# Design review: a minibinder for bacterial lumazine synthase

The starting design was a 71-residue minibinder that laid its first and third helices against bacterial 6,7-dimethyl-8-ribityllumazine synthase, an enzyme of riboflavin biosynthesis.

Target sequence: MREIKGRMDASGKRFVVIVSRWNELVTSALLSGALDELARHGEPEVEVIHVPGAWEIPAAASAAIEKKPPSAILALGCILQGETPHAGNLAAEVGSALMRMQVEKHLPIAWGILTPDSVEQALDRAGLKHGNKGREAALAAIEMADLLGRL

Starting binder sequence: QSSEADVRAVIDLFVEVERHGRERERRFAMLRTARSYRRRFAGNERLAALATIMINHLLNLEAAQRAREAQ

All structures and outcomes here reflect a computed view of the interface, with nothing measured in a laboratory.

On binder helix 1, F14 sat among target L25, V26, V119 and L123. Binder V7 and I11 met target L128, V15 touched target V119, and V17 and E18 lay against target L25. From helix 3, L50 reached target L128, I53 met target A29, and M54 and H57 leaned on target L25. Salt bridges joined binder R8 to target E120 and binder R22 to target E24.

Each candidate carried one binder mutation and was compared with the template, meaning the best design at that point.

## 1. V15Q

Predicted binding under V15Q was preserved. Glutamine on helix 1 rested against target V119 as valine had, suggesting that this contact did not require a hydrophobic side chain. The template kept valine.

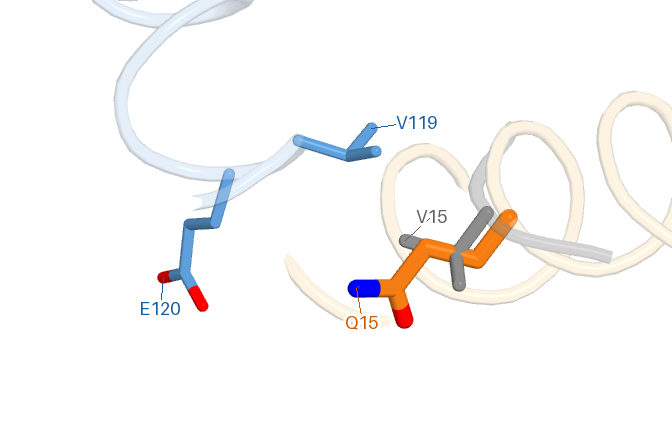
V15Q beside target V119 and E120, with the old side chain gray, the new one orange and target residues blue. Only one of the repeated predictions is pictured each time, with dashes for its possible hydrogen bonds; the text goes by what most predictions agree on, which may be fewer bonds.

## 2. I53M

The I53M candidate was set against the template, and its predicted binding was judged far worse. Isoleucine on helix 3 had touched target A29, whereas the methionine variant could not be placed reliably. A longer side chain may have lacked room against the target helix, and it was not adopted.

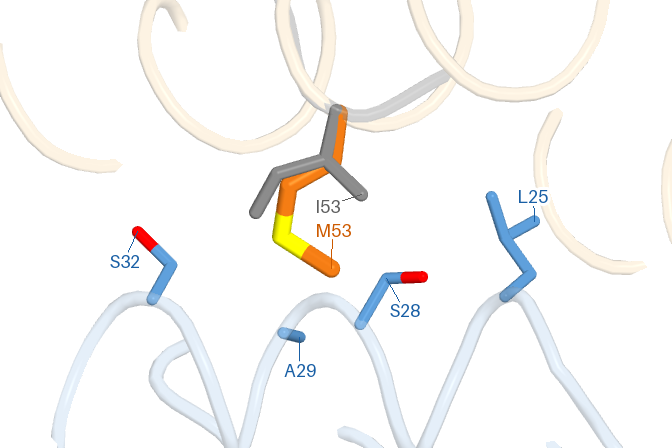
I53M laid onto the earlier design's pose, with target L25, S28, A29 and S32.

## 3. R46L

With R46L introduced, binding was expected to weaken sharply. Arginine on helix 3 had only grazed the target stretch from G127 to G131, yet leucine left the binding geometry uncertain. The position may need a polar side chain, though such light contacts hardly explained so large a loss. Arginine stayed.

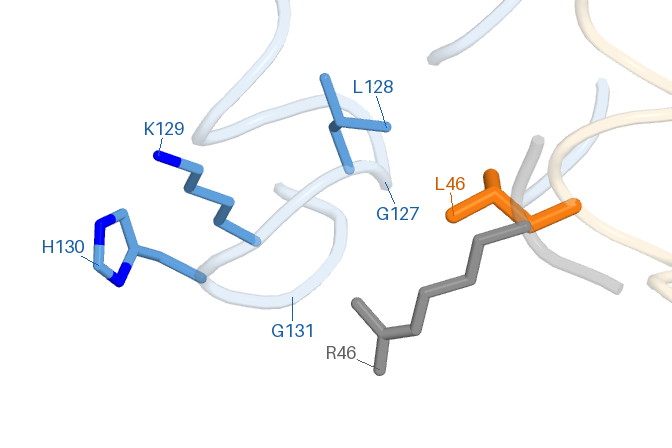
R46L near target G127, L128, K129, H130 and G131.

## 4. V15F

V15F seemed unfavorable to binding in the prediction. Valine had fitted against target V119, but no dependable arrangement emerged with phenylalanine. The rigid ring was possibly too bulky for a site that had accepted flexible glutamine, and the template was unchanged.

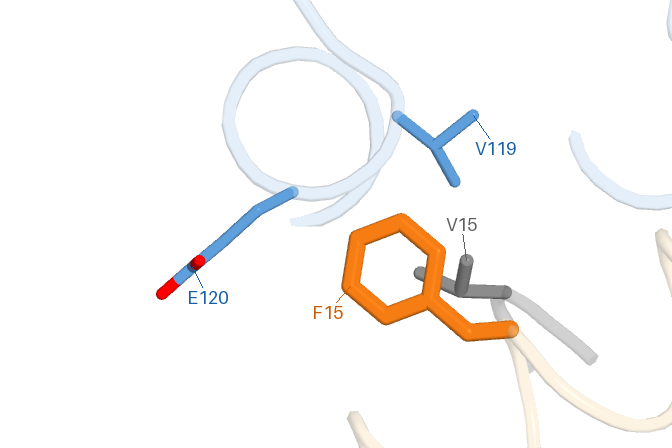
V15F beside target V119 and E120.

## 5. I11R

The I11R mutation helped predicted binding greatly. Isoleucine on helix 1 had contacted target E120 and L128. Arginine kept both, reached target L123 and formed a salt bridge with target D124, despite approaching the positive charge of target K129. A longer side chain with a polar tip probably suited this border between hydrophobic and charged surface.

Elsewhere, binder V15 shifted from target V119 to E120, and binder E45 paired with target R40 while nearing the like-charged target D36. Binder R8 lost its bridge to target E120, and binder E18 no longer nestled against target L25. This candidate became the template.

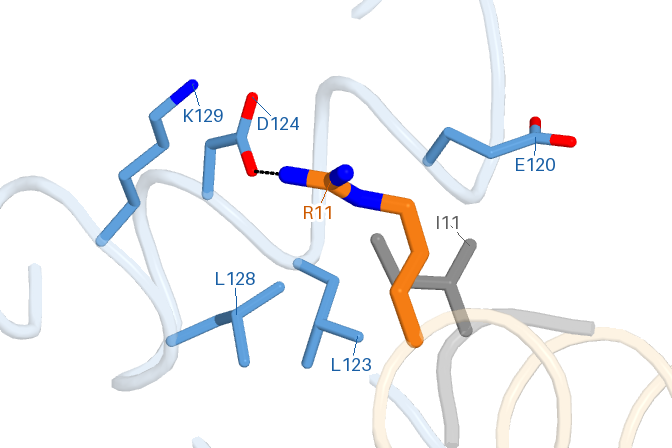
I11R among target E120, L123, D124, L128 and K129.

## 6. R46N

Modelled binding under R46N was essentially preserved. In the new template, arginine donated a hydrogen bond to the backbone of target L128, while asparagine merely brushed target G127. That bond therefore appeared dispensable, at least with a polar replacement. The mutation was not carried forward.

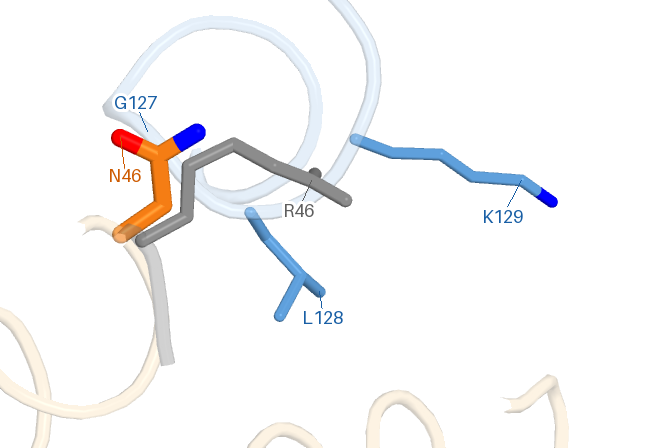
R46N near target G127, L128 and K129.

## 7. I53V

Compared with the template, the I53V candidate was predicted to bind better. Isoleucine had by now spanned target S28, A29 and S32, and valine kept only S28 and A29. Together with the methionine result, this suggested that a compact side chain let the helices fit more comfortably. I53V joined I11R in the template.

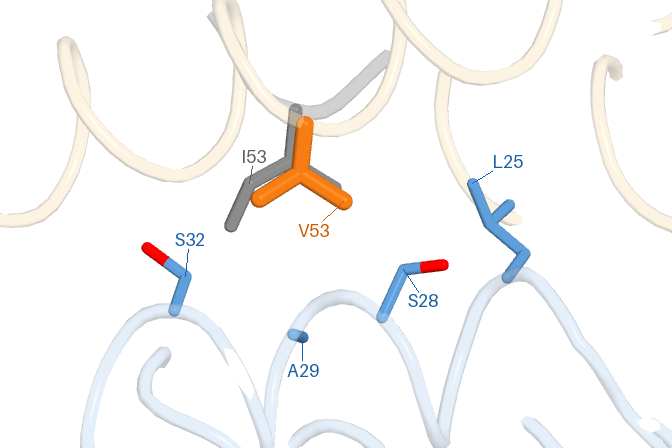
I53V facing target L25, S28, A29 and S32.

## 8. E45H

With E45H in the binder, binding was expected to stay about the same. Glutamate on helix 3 had formed a salt bridge with target R40 while lying close to the acidic target D36. Histidine instead hydrogen-bonded to D36, so the lost attraction may have been offset by the new bond and reduced repulsion. Glutamate was retained.

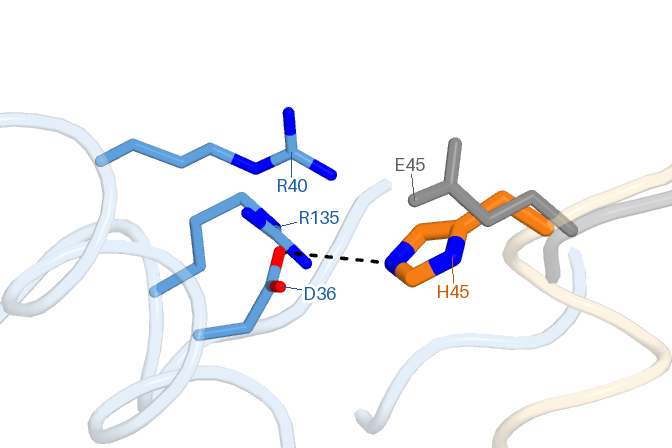
E45H near target D36, R40 and R135.

## 9. F14L

Placed in the template, F14L appeared unfavorable to predicted binding. The ring had bridged target L25 and V26 on one helix and V119 and L123 on another. Leucine kept L25 and L123 and added target L128, but let go of both valines. Binder L50 also lost target L123, although binder R46 gained target G127. Leucine probably filled the hydrophobic patch less completely, and phenylalanine stayed.

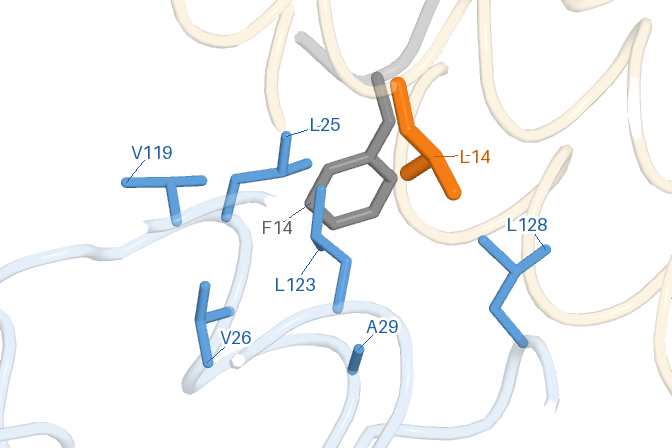
F14L among target L25, V26, A29, V119, L123 and L128.

## 10. R8Q

The R8Q mutation was neutral for computed binding. Arginine at this helix 1 position no longer had a lasting partner on the target, and glutamine found none either, which likely explained the indifference. The template kept arginine.

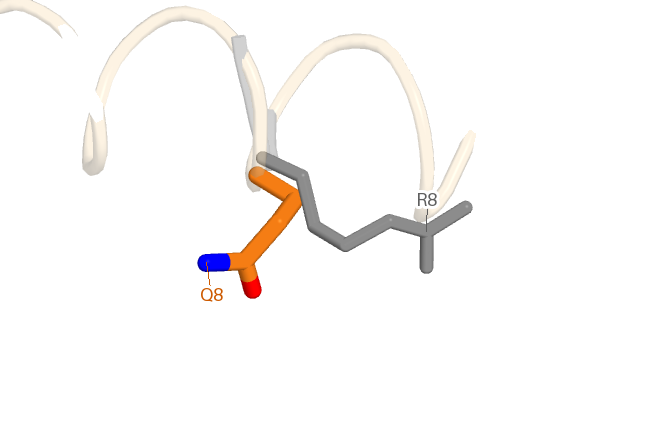
R8Q, with no target residue near enough to be drawn.

## 11. R46E

Predicted binding held roughly level under R46E. The charge reversal exchanged the hydrogen bond to the target L128 backbone for a salt bridge with target R135. The position thus seemed to accept either charge, each finding its own partner. The template was unchanged.

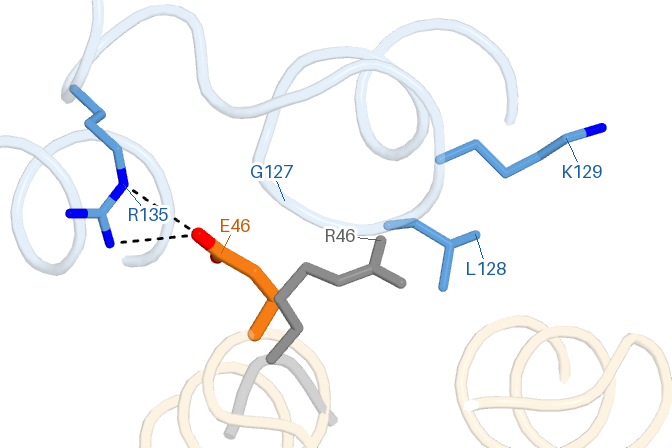
R46E near target G127, L128, K129 and R135.

## 12. M54L

The M54L candidate was judged worse than the template in modelled binding. Methionine on helix 3 had only skimmed target L25 in this template, and leucine pressed against it more fully. However, binder F14 lost target V26 and binder L50 lost target L123. The branched side chain may have gained its local contact by displacing the surrounding interface, and it was not kept.

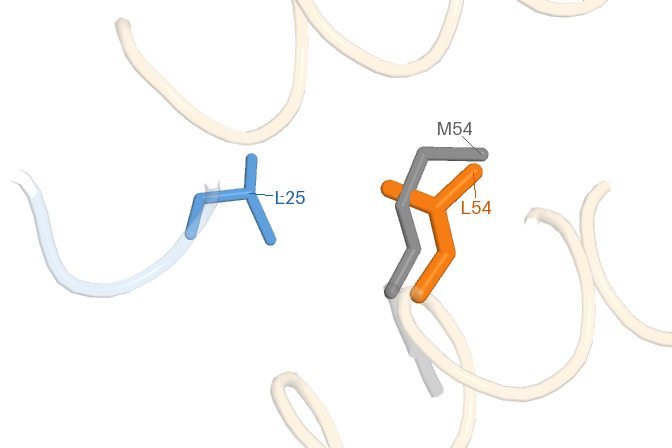
M54L beside target L25.

## 13. E18H

Once E18H was introduced, binding was predicted to improve. Both glutamate and histidine lay against target V119 from helix 1, so the contacts did not explain the gain. A better-fitting ring or the removal of a negative charge were possibilities only. E18H entered the template alongside I11R and I53V.

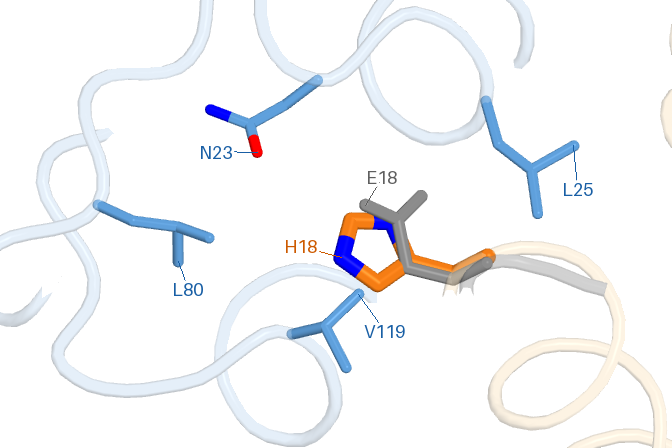
E18H near target N23, L25, L80 and V119.

## 14. R46F

In the prediction, R46F seemed strongly unfavorable to binding. Phenylalanine gave up the hydrogen bond to the target L128 backbone and made only glancing contact with target G127 and R135. Binder E45 also lost its close approach to target D36. Since asparagine and glutamate had shed the same bond harmlessly, a hydrophobic group in polar surroundings was the likelier problem, as with leucine. Arginine remained.

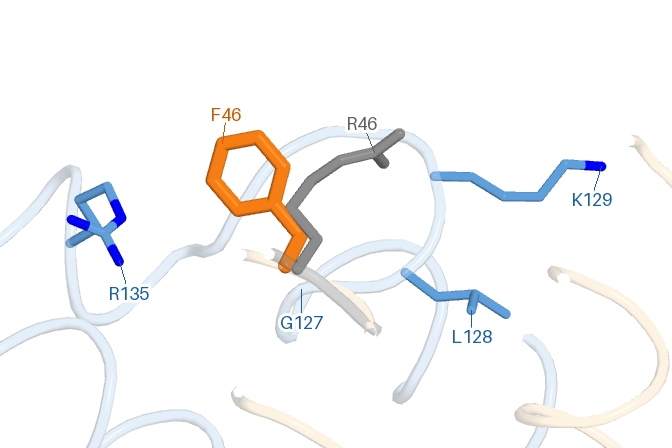
R46F near target G127, L128, K129 and R135.

## 15. H57K

The H57K mutation hurt predicted binding. Histidine on helix 3 had rested against target E24 and L25. Lysine kept L25 and formed a salt bridge with E24, while binder V10 gained contact with target L128. These apparent gains did not account for the decline; perhaps the flat ring fitted better than a flexible chain. The template kept histidine.

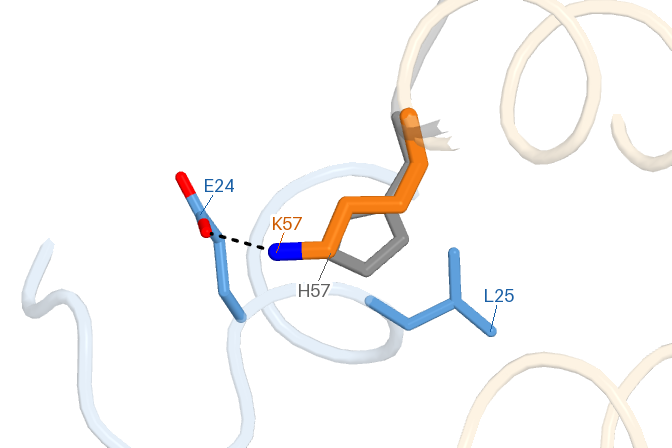
H57K beside target E24 and L25.

## 16. F14V

Computed binding under F14V was severely impaired. Valine held target L25 and L123 but missed target V26 and V119, and binder R11 and L50 both lost their contact with L123. The decline from phenylalanine through leucine to valine suggested that this site depended on hydrophobic bulk. The mutation was dropped.

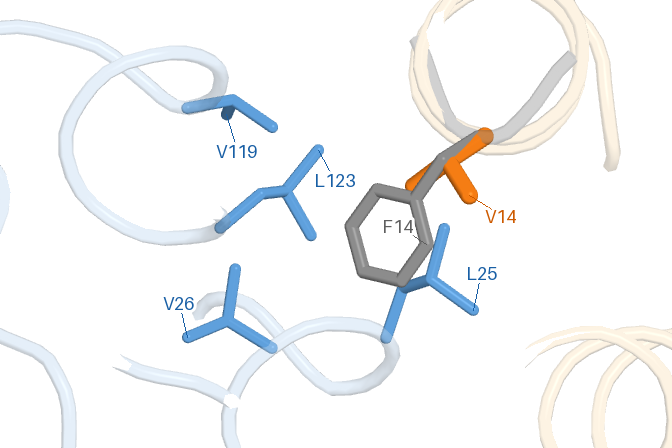
F14V among target L25, V26, V119 and L123.

## 17. V15E

Weighed against the template, the V15E candidate had worse predicted binding. Valine had touched target E120, and glutamate put a like charge beside it. A salt bridge from binder R19 to target E120 disappeared, as did the contact of binder R11 with target L123. Repulsion was a plausible cause, since neutral glutamine had been tolerated in the starting design. Valine stayed.

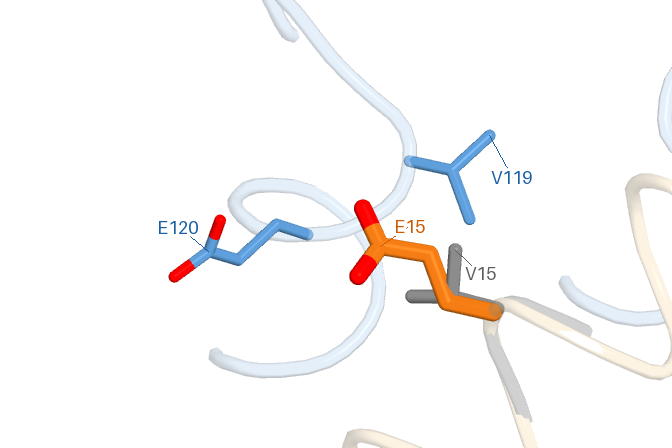
V15E beside target V119 and E120.

## 18. R11Q

With R11Q introduced, binding was expected to remain much the same. Glutamine preserved the contacts with target L123 and L128, losing both the salt bridge to target D124 and the like-charge approach to target K129. The earlier gain over isoleucine may therefore have owed more to reach and polarity than to charge pairing. Arginine was retained.

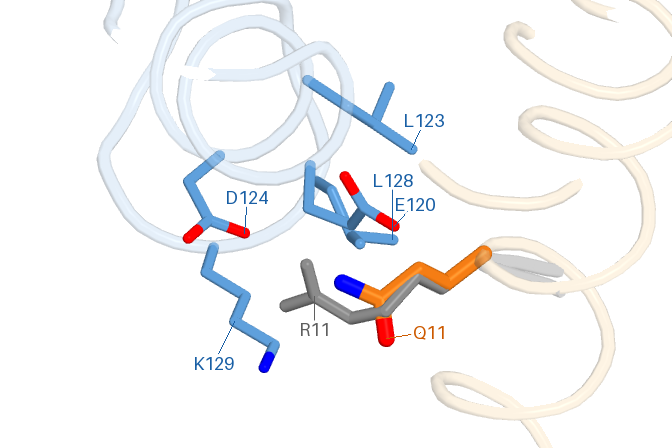
R11Q among target E120, L123, D124, L128 and K129.

## The final design

The best design overall carried I11R, E18H and I53V. Its predicted binding was far better than that of the starting design, and its interface was modelled with confidence.

Final binder sequence: QSSEADVRAVRDLFVEVHRHGRERERRFAMLRTARSYRRRFAGNERLAALATVMINHLLNLEAAQRAREAQ

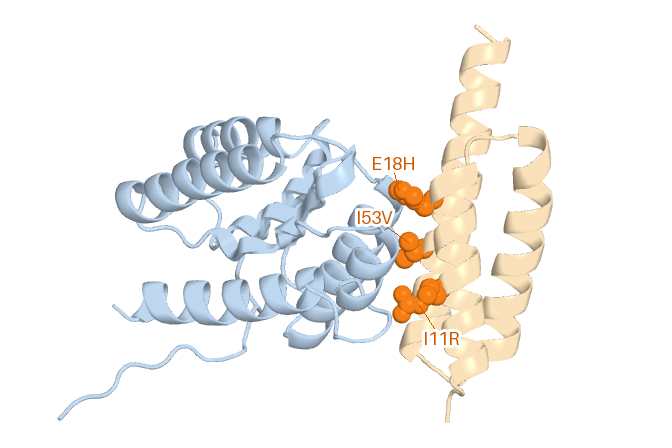
The whole final complex, with the target pale blue, the binder pale orange and the side chains changed by I11R, E18H and I53V as orange spheres.

## What this target wants from a binder

The predictions favored an interface built around a large hydrophobic side chain at binder position 14, where phenylalanine spanned target L25, V26, V119 and L123. Position 11 did best with a long, polar-tipped residue, arginine or glutamine, reaching target L123 and L128. Compact valine was preferred at 53, opposite target S28 and A29, as were histidines at 18 and 57 and methionine at 54. Binder V7, V17 and L50 added hydrophobic contacts but were never varied.

Binder positions 8, 45 and 46 tolerated the polar replacements tried. The predictions argued against shrinking 14, lengthening 53, hydrophobic residues at 46, and an aromatic or acidic residue at 15. They also disfavored leucine at 54 and lysine at 57, where a fuller local contact or a new salt bridge came with weaker modelled binding overall.